Substitutions in an antibody Fv against a bacterial DUF2237 protein

The target was a bacterial DUF2237 domain-containing protein. Its site consisted mostly of loops, with smaller contributions from helices and a strand.

Target sequence: MPDGGMGPGRWPPKGQPSSTNVLGSPLLPCSVAPLTGFYRDGCCNTGIEDRGLHTVCVQVTAEFLAFSRSCGNDLSTPVPQYGFPGLRPGDRWCLCAARWEQARQAGVAPRVLLEATHVAALEICALDDLKAHALEA

Starting Fv: VH: EVQLVQSGAEVKKPGSSVKVSCKASGGTFRILIISWVRQAPGQGLEWMGVIYPLFRKANYAQKFQGRVTITADESTSTAYMELSSLRSEDTAVYYCARIHHLPQYFAYWGQGTLVTVSS VL: NFMLTQPHSVSESPGKTVTISCTRSSGDIGIDPVQWYQQRPGSAPTTVIYENSKRGSGVPDRFSGSIDSSSNSASLTISGLKTEDEADYYCQSYDSSLGVDVFGGGTKLTVL

Folding the sequences together gives this model.
């Protein structure tokens, strides 16, 4: 079961005002189609409810999805009871910071949308590593 | 690897307080999730609460709300659990445990701290 | 919030298979991944199963975990039962809606 979602009814998180991305700017949306984010608000927001720290906005690849499945984190198969749609190559998703770092160490990390990546990602991922994988505009 | 070492056993009188420490080594303390679980003699595991040093926030089981305080000191990589207004039924072994972000389970447990509350 | 209910005890002979149940009182069992911990007398718990069915480090493959939506329960199954498996077993889930962890009441496994 992927760490990408919690049950319905917790959107948006209470008492979570403006969020900051890894560049020090306001956090931009990651994706609404598929609808992503731990809170399913399209943004890589986090809080104490989000034990996975789903803070890294990525654009997934077939290679990453296959790698993730091999590590026991199947992101391709829908799980409707969690509102998880299953991802296809090219989809954007708020990925667990530790899963992104795992993929980076394996040489298969997907590209990152820095402006949509929450600053809390820096507790696990190095900024230079995220920048090296930035999605070109 | 993360290791958790707890303070030693304590004997307390009813109405007093106890503060148990849990020193973490290995890993980055700020991103640890440290939970406290107790076990009365012959009984099961009872979750008390958790601290997230990253967010500087704690959350507690409703049963202990108002009596328990969980804190963390990043400079010493130590979490604390303080239980006040002790009663005899608070006699238990108190464990701290670290929850992983990936995968998310109680991966490492301290050795336990026996707290005995007696008159 | 929900409760996790386990039988108080189970017993079985060496070499046989035992299954320990963990029934969730409300909400679907599949919403919050289920963990299983083993605790021997005088020791801290250790992880057996995490995320419903994944084995912890060093855990033999005769330990398996599953969930069943129709009975709203999780199961820990131990095949080829050994006397060293005699312990207390606890299921656990994290209730992300309330930010609390929930433990089952525990099951004492006796190997006769």

Residues are numbered sequentially along each chain. H: and L: mark the heavy and light chains, and residues without a prefix belong to the target. All structures and effects on binding were computed, so they are plausible estimates rather than measurements.

In the starting model, the target's Arg51 formed a salt bridge with L:Asp101 and was surrounded by H:Ile33, H:Tyr52, H:Ile99, H:Gln104 and L:Tyr94. CDR-H2 covered the loop from Thr46 to Ile48, CDR-H1 met the helical Glu123, CDR-H3 reached Ala98 and Arg99, and CDR-L1 lay against Tyr82. This Fv served as the first lead.

1. H:I33V + L:G30P was predicted to be deleterious. H:Ile33 had rested against Arg51, and the backbone of L:Gly30 had hydrogen bonded to Tyr82. The variant could not be placed reliably, so its contacts were unknown. Valine has less reach than isoleucine, while proline restricts the backbone and lacks an amide hydrogen, so either might have been responsible. The starting Fv remained the current lead.

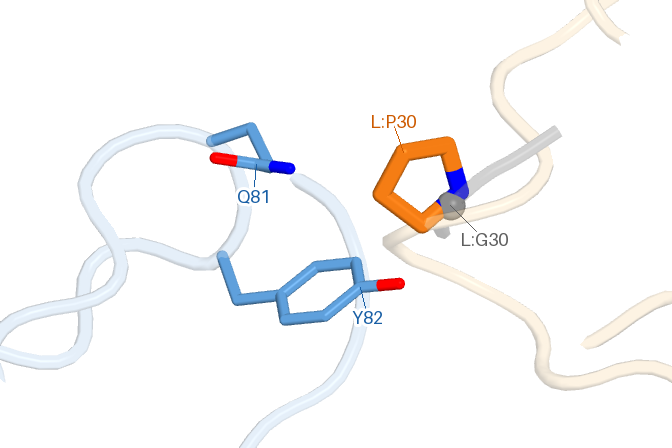
L:G30P laid onto the earlier design's pose near Gln81 and Tyr82, with the old residue gray, the new one orange and target residues blue. Here and below, any dashes link polar atoms that lie close in one sampled model; the text goes by what most predictions agree on, which may be fewer bonds.

2. H:I33E was predicted to be neutral. Glutamate replaced the packing against Arg51 with a salt bridge, and H:Leu102 gained contact with Gln102. However, H:Tyr52 lost its hydrogen bonds to Arg51 and the Ile48 backbone. The new charge pair may only have offset those losses and the cost of desolvating a carboxylate. The substitution was not kept.

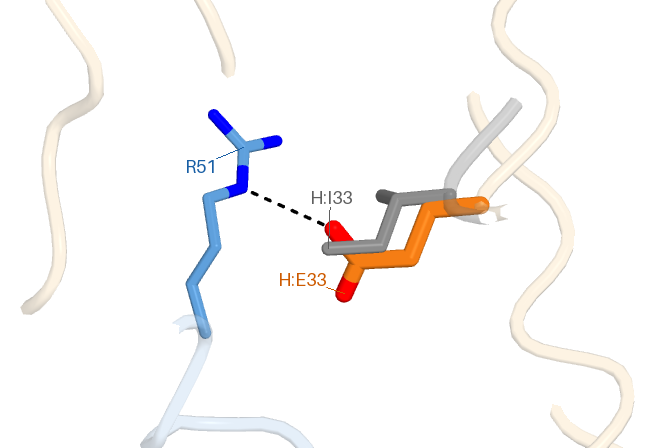
H:I33E beside the target's Arg51.

3. With H:L32A + L:G30L, predicted affinity rose. L:Leu30 kept the backbone hydrogen bond to Tyr82 and added packing against Gln81, using a side chain that glycine lacks. Heavy position 32 made no consistent target contact before or after. Elsewhere, H:His101 reached Ile124 and H:Leu102 reached Cys96, while L:Tyr94 lost its bond to the Ile48 backbone. Added packing plausibly helped, although neither substitution was tested alone. This design became the current lead.

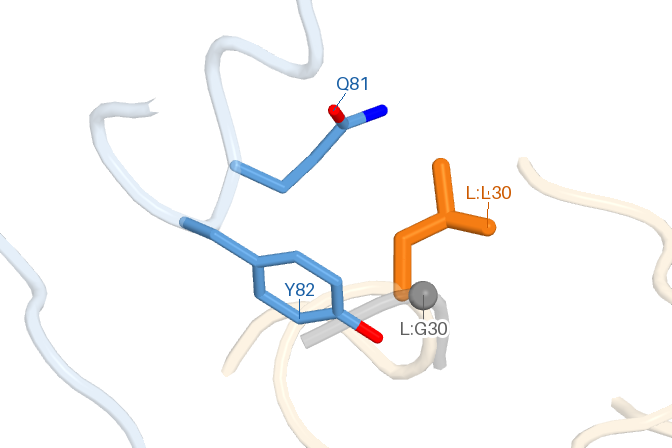
L:G30L with the target's Gln81 and Tyr82.

4. The predicted effect of H:H101K was negative. This CDR-H3 histidine had hydrogen bonded to the Arg51 backbone and fitted against Gly52, Leu53 and Ile124. Lysine only grazed the site, and H:Leu102 lost Cys96. New contacts to Arg51 from H:Ile99 and H:Gln104 apparently did not compensate, suggesting that a compact ring suited this spot better than a flexible, charged chain. Histidine was retained.

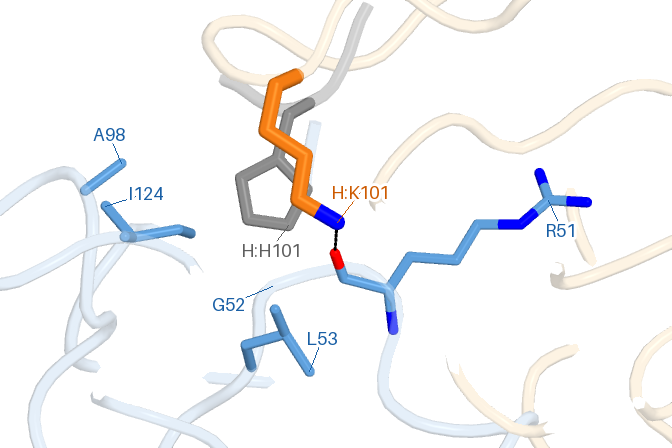
H:H101K among the target's Arg51, Gly52, Leu53 and Ile124.

5. Predicted affinity fell sharply with H:H101W + L:L30Y, and the pair was dropped. It enlarged both the histidine beside Arg51 and Leu53 and the leucine against Gln81. Either larger side chain might have crowded the interface, but no dependable model of the complex emerged to show this.

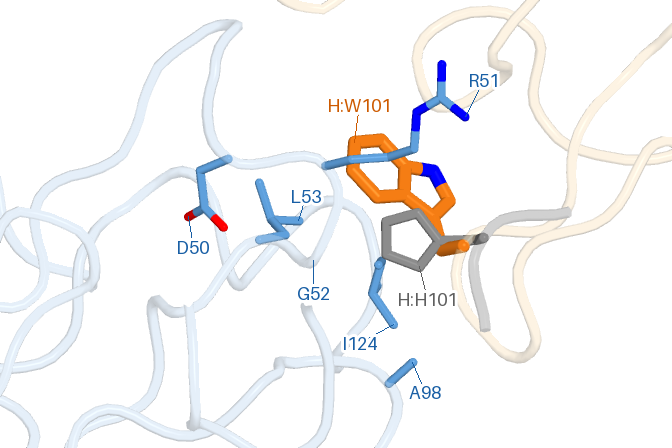
H:H101W with the target's Asp50 to Leu53, Ala98 and Ile124.

6. H:I31R + H:F55N was predicted to be strongly deleterious. In the current lead, H:Ile31 contacted Glu123 and H:Phe55 lay across Thr46, Gly47 and Ile48. Arginine could in principle pair with Glu123, but the variant's placement was too uncertain to tell. Replacing nonpolar surfaces with polar groups may have cost packing at either position. Neither substitution was kept.

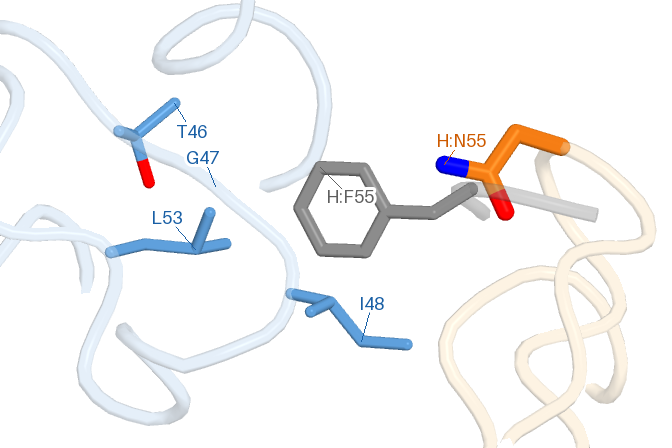
H:F55N near the target's Thr46, Gly47, Ile48 and Leu53.

7. L:I31F + L:S96N had a large negative predicted effect. L:Ile31 had leaned on Gln81, whereas L:Ser96 in CDR-L3 had only brushed Glu49. Phenylalanine may have been too bulky for its place in CDR-L1, but without a trustworthy pose the cause stayed unresolved. The current lead was unchanged.

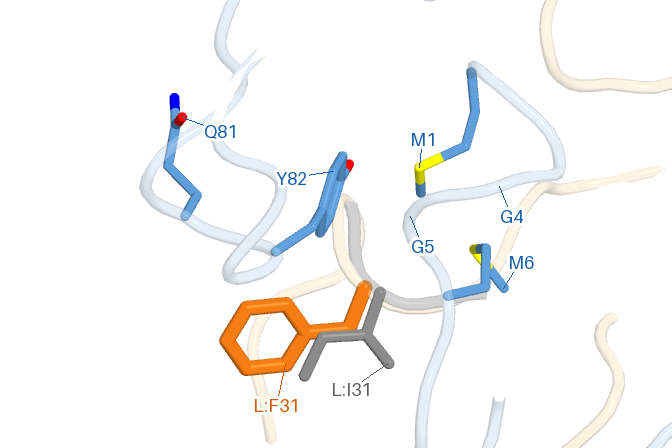
L:I31F with the target's Met1, Gly4 to Met6, Gln81 and Tyr82.

8. For H:L54I + L:K54G, predicted affinity fell steeply. H:Leu54 had contacted Glu123, and L:Lys54 in CDR-L2 had hydrogen bonded to the Gly72 backbone. Isoleucine branches closer to the backbone than leucine, and glycine removes the lysine side chain altogether. Either contact could have suffered, though the new arrangement could not be modelled with confidence. The design was set aside.

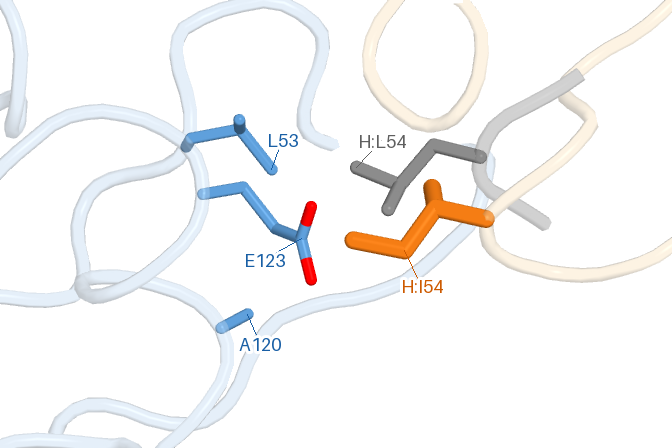
H:L54I beside the target's Leu53, Ala120 and Glu123.

9. The predicted effect of H:F55Y + L:L30G was strongly negative. The pair added a hydroxyl to the ring covering Thr46 to Ile48 and removed the leucine that met Gln81, and no reliable pose resulted. Because the starting Fv had accommodated L:Gly30, the tyrosine was a reasonable suspect, but its effect was not isolated. Both substitutions were discarded.

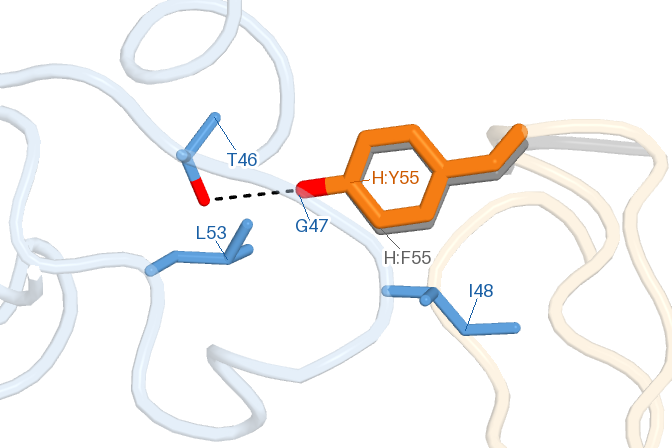
H:F55Y near the target's Thr46, Gly47, Ile48 and Leu53.

10. H:L102I + H:F106M was predicted to be beneficial. H:Ile102 kept leucine's contacts with Cys96 and Ala98 and added Arg99. Heavy position 106, also in CDR-H3, had no lasting target contact with either side chain, so any contribution was probably indirect. H:Ile99 gained packing against Arg51, and H:Ile31 took over the Ile124 contact from H:His101. The loop may have settled into a better fit, and the design became the current lead with both substitutions.

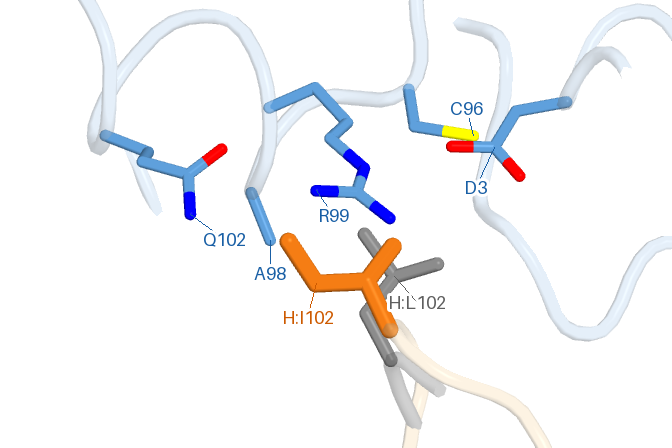
H:L102I with the target's Asp3, Cys96, Ala98, Arg99 and Gln102.

11. Predicted affinity fell with L:K54L. Lysine had touched Gly72 and hydrogen bonded to its backbone, whereas leucine made no persistent contact. A long side chain ending in a hydrogen bond donor seemed better suited to this loop than a shorter nonpolar one. Lysine stayed.

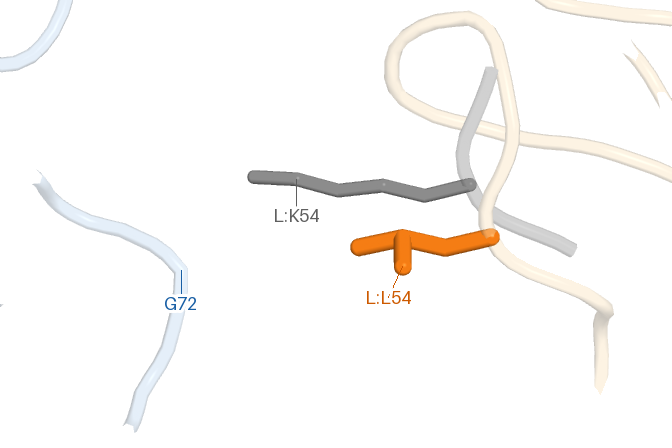
L:K54L beside the target's Gly72.

12. L:K54D + L:S97W was predicted to be highly deleterious. L:Ser97 had only skimmed Arg10, and tryptophan gained both packing and a backbone hydrogen bond there. However, L:Asp54 lost the Gly72 contacts, and L:Tyr94 lost a bond to the Glu49 backbone. Design 11 suggested that removing the lysine contributed, though the added negative charge or the tryptophan could have deepened the loss. The pair was not carried forward.

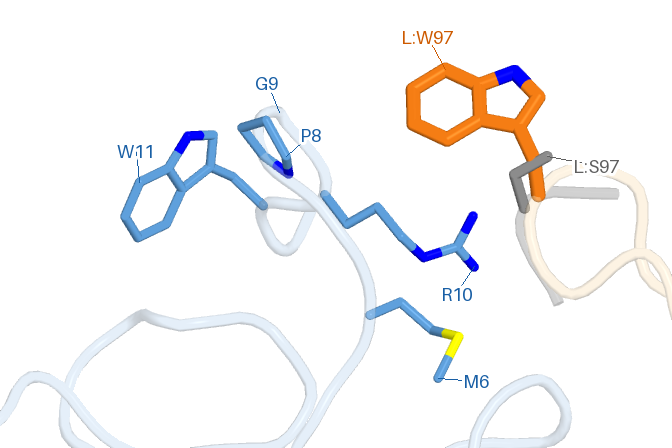
L:S97W with the target's Met6 and Pro8 to Trp11.

13. H:Y52S had a large positive predicted effect. Serine in CDR-H2 still touched Ile48 but gave up tyrosine's hydrogen bonds to Arg51 and the Ile48 backbone. Across the interface, L:Asp28 gained packing and a hydrogen bond with Tyr82, and L:Ile31 bonded backbone to backbone with Met1. Meanwhile, L:Leu30 lost its Gln81 contact and Tyr82 hydrogen bond, and H:Ile31 left Ile124. The local contacts did not explain the gain, but removing the bulky ring may have let the whole Fv sit more favorably. This design became the current lead.

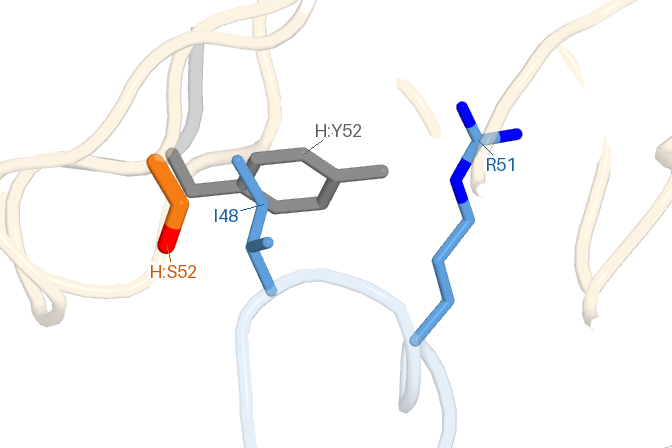
H:Y52S beside the target's Ile48 and Arg51.

14. With L:Y94R, predicted affinity fell. Arginine kept tyrosine's bond to the Glu49 backbone and its Arg51 contact, and added packing against Glu49, but it put a positive charge beside Arg51. L:Glu51 also came close to the like-charged Asp3, and light chain contacts with Met1, Arg10 and Phe38 were lost. Repulsion probably outweighed the added packing, and tyrosine was retained.

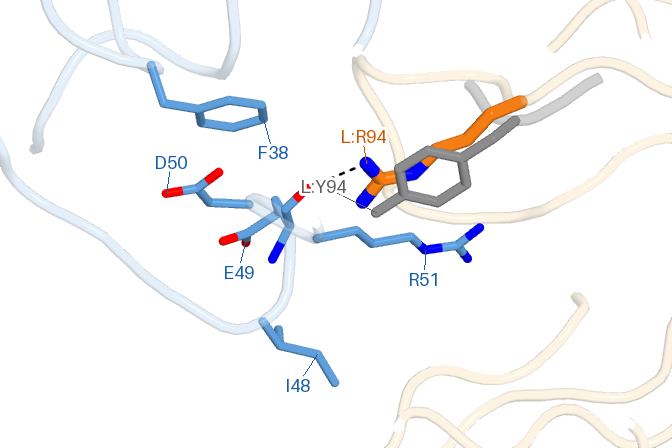
L:Y94R with the target's Phe38 and Ile48 to Arg51.

Design 13 was the best overall, with predicted affinity far above that of the starting Fv and a confidently modelled interface. It carried H:L32A + H:Y52S + H:L102I + H:F106M + L:G30L.

Final Fv: VH: EVQLVQSGAEVKKPGSSVKVSCKASGGTFRIAIISWVRQAPGQGLEWMGVISPLFRKANYAQKFQGRVTITADESTSTAYMELSSLRSEDTAVYYCARIHHIPQYMAYWGQGTLVTVSS VL: NFMLTQPHSVSESPGKTVTISCTRSSGDILIDPVQWYQQRPGSAPTTVIYENSKRGSGVPDRFSGSIDSSSNSASLTISGLKTEDEADYYCQSYDSSLGVDVFGGGTKLTVL

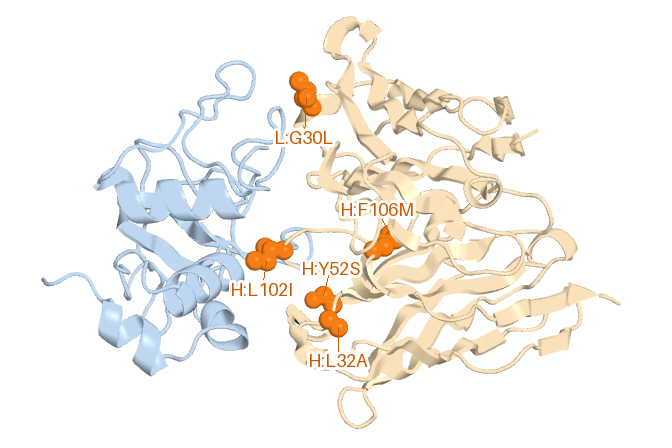
The final complex, with the target pale blue, the binder pale orange and side chains that differ from the start as orange spheres.

Against this target, the predictions favored a binder that enclosed Arg51 with H:Ile33, H:Ile99, H:Gln104 and L:Tyr94 and paired its charge with L:Asp101. A second acid at heavy position 33 brought no net gain. Along the same target loop, they favored histidine at heavy position 101 to bond to the backbone, H:Phe55 across Thr46 to Ile48 and, most clearly, a small serine at heavy position 52. In the preferred model, aliphatic H:Ile31, H:Leu54 and H:Ile102 covered the helical regions, with H:Arg30 pairing with Glu123. The light chain held Tyr82 through L:Asp28, L:Leu30 and L:Ile31, and reached Gly72 through the long donor side chain of L:Lys54.

The predictions argued against lysine at heavy position 101, a positive charge at light position 94 and loss of L:Lys54. Polar replacements for H:Phe55 and larger aromatics at heavy position 101 or in CDR-L1 also looked unfavorable, although that evidence came only from paired substitutions.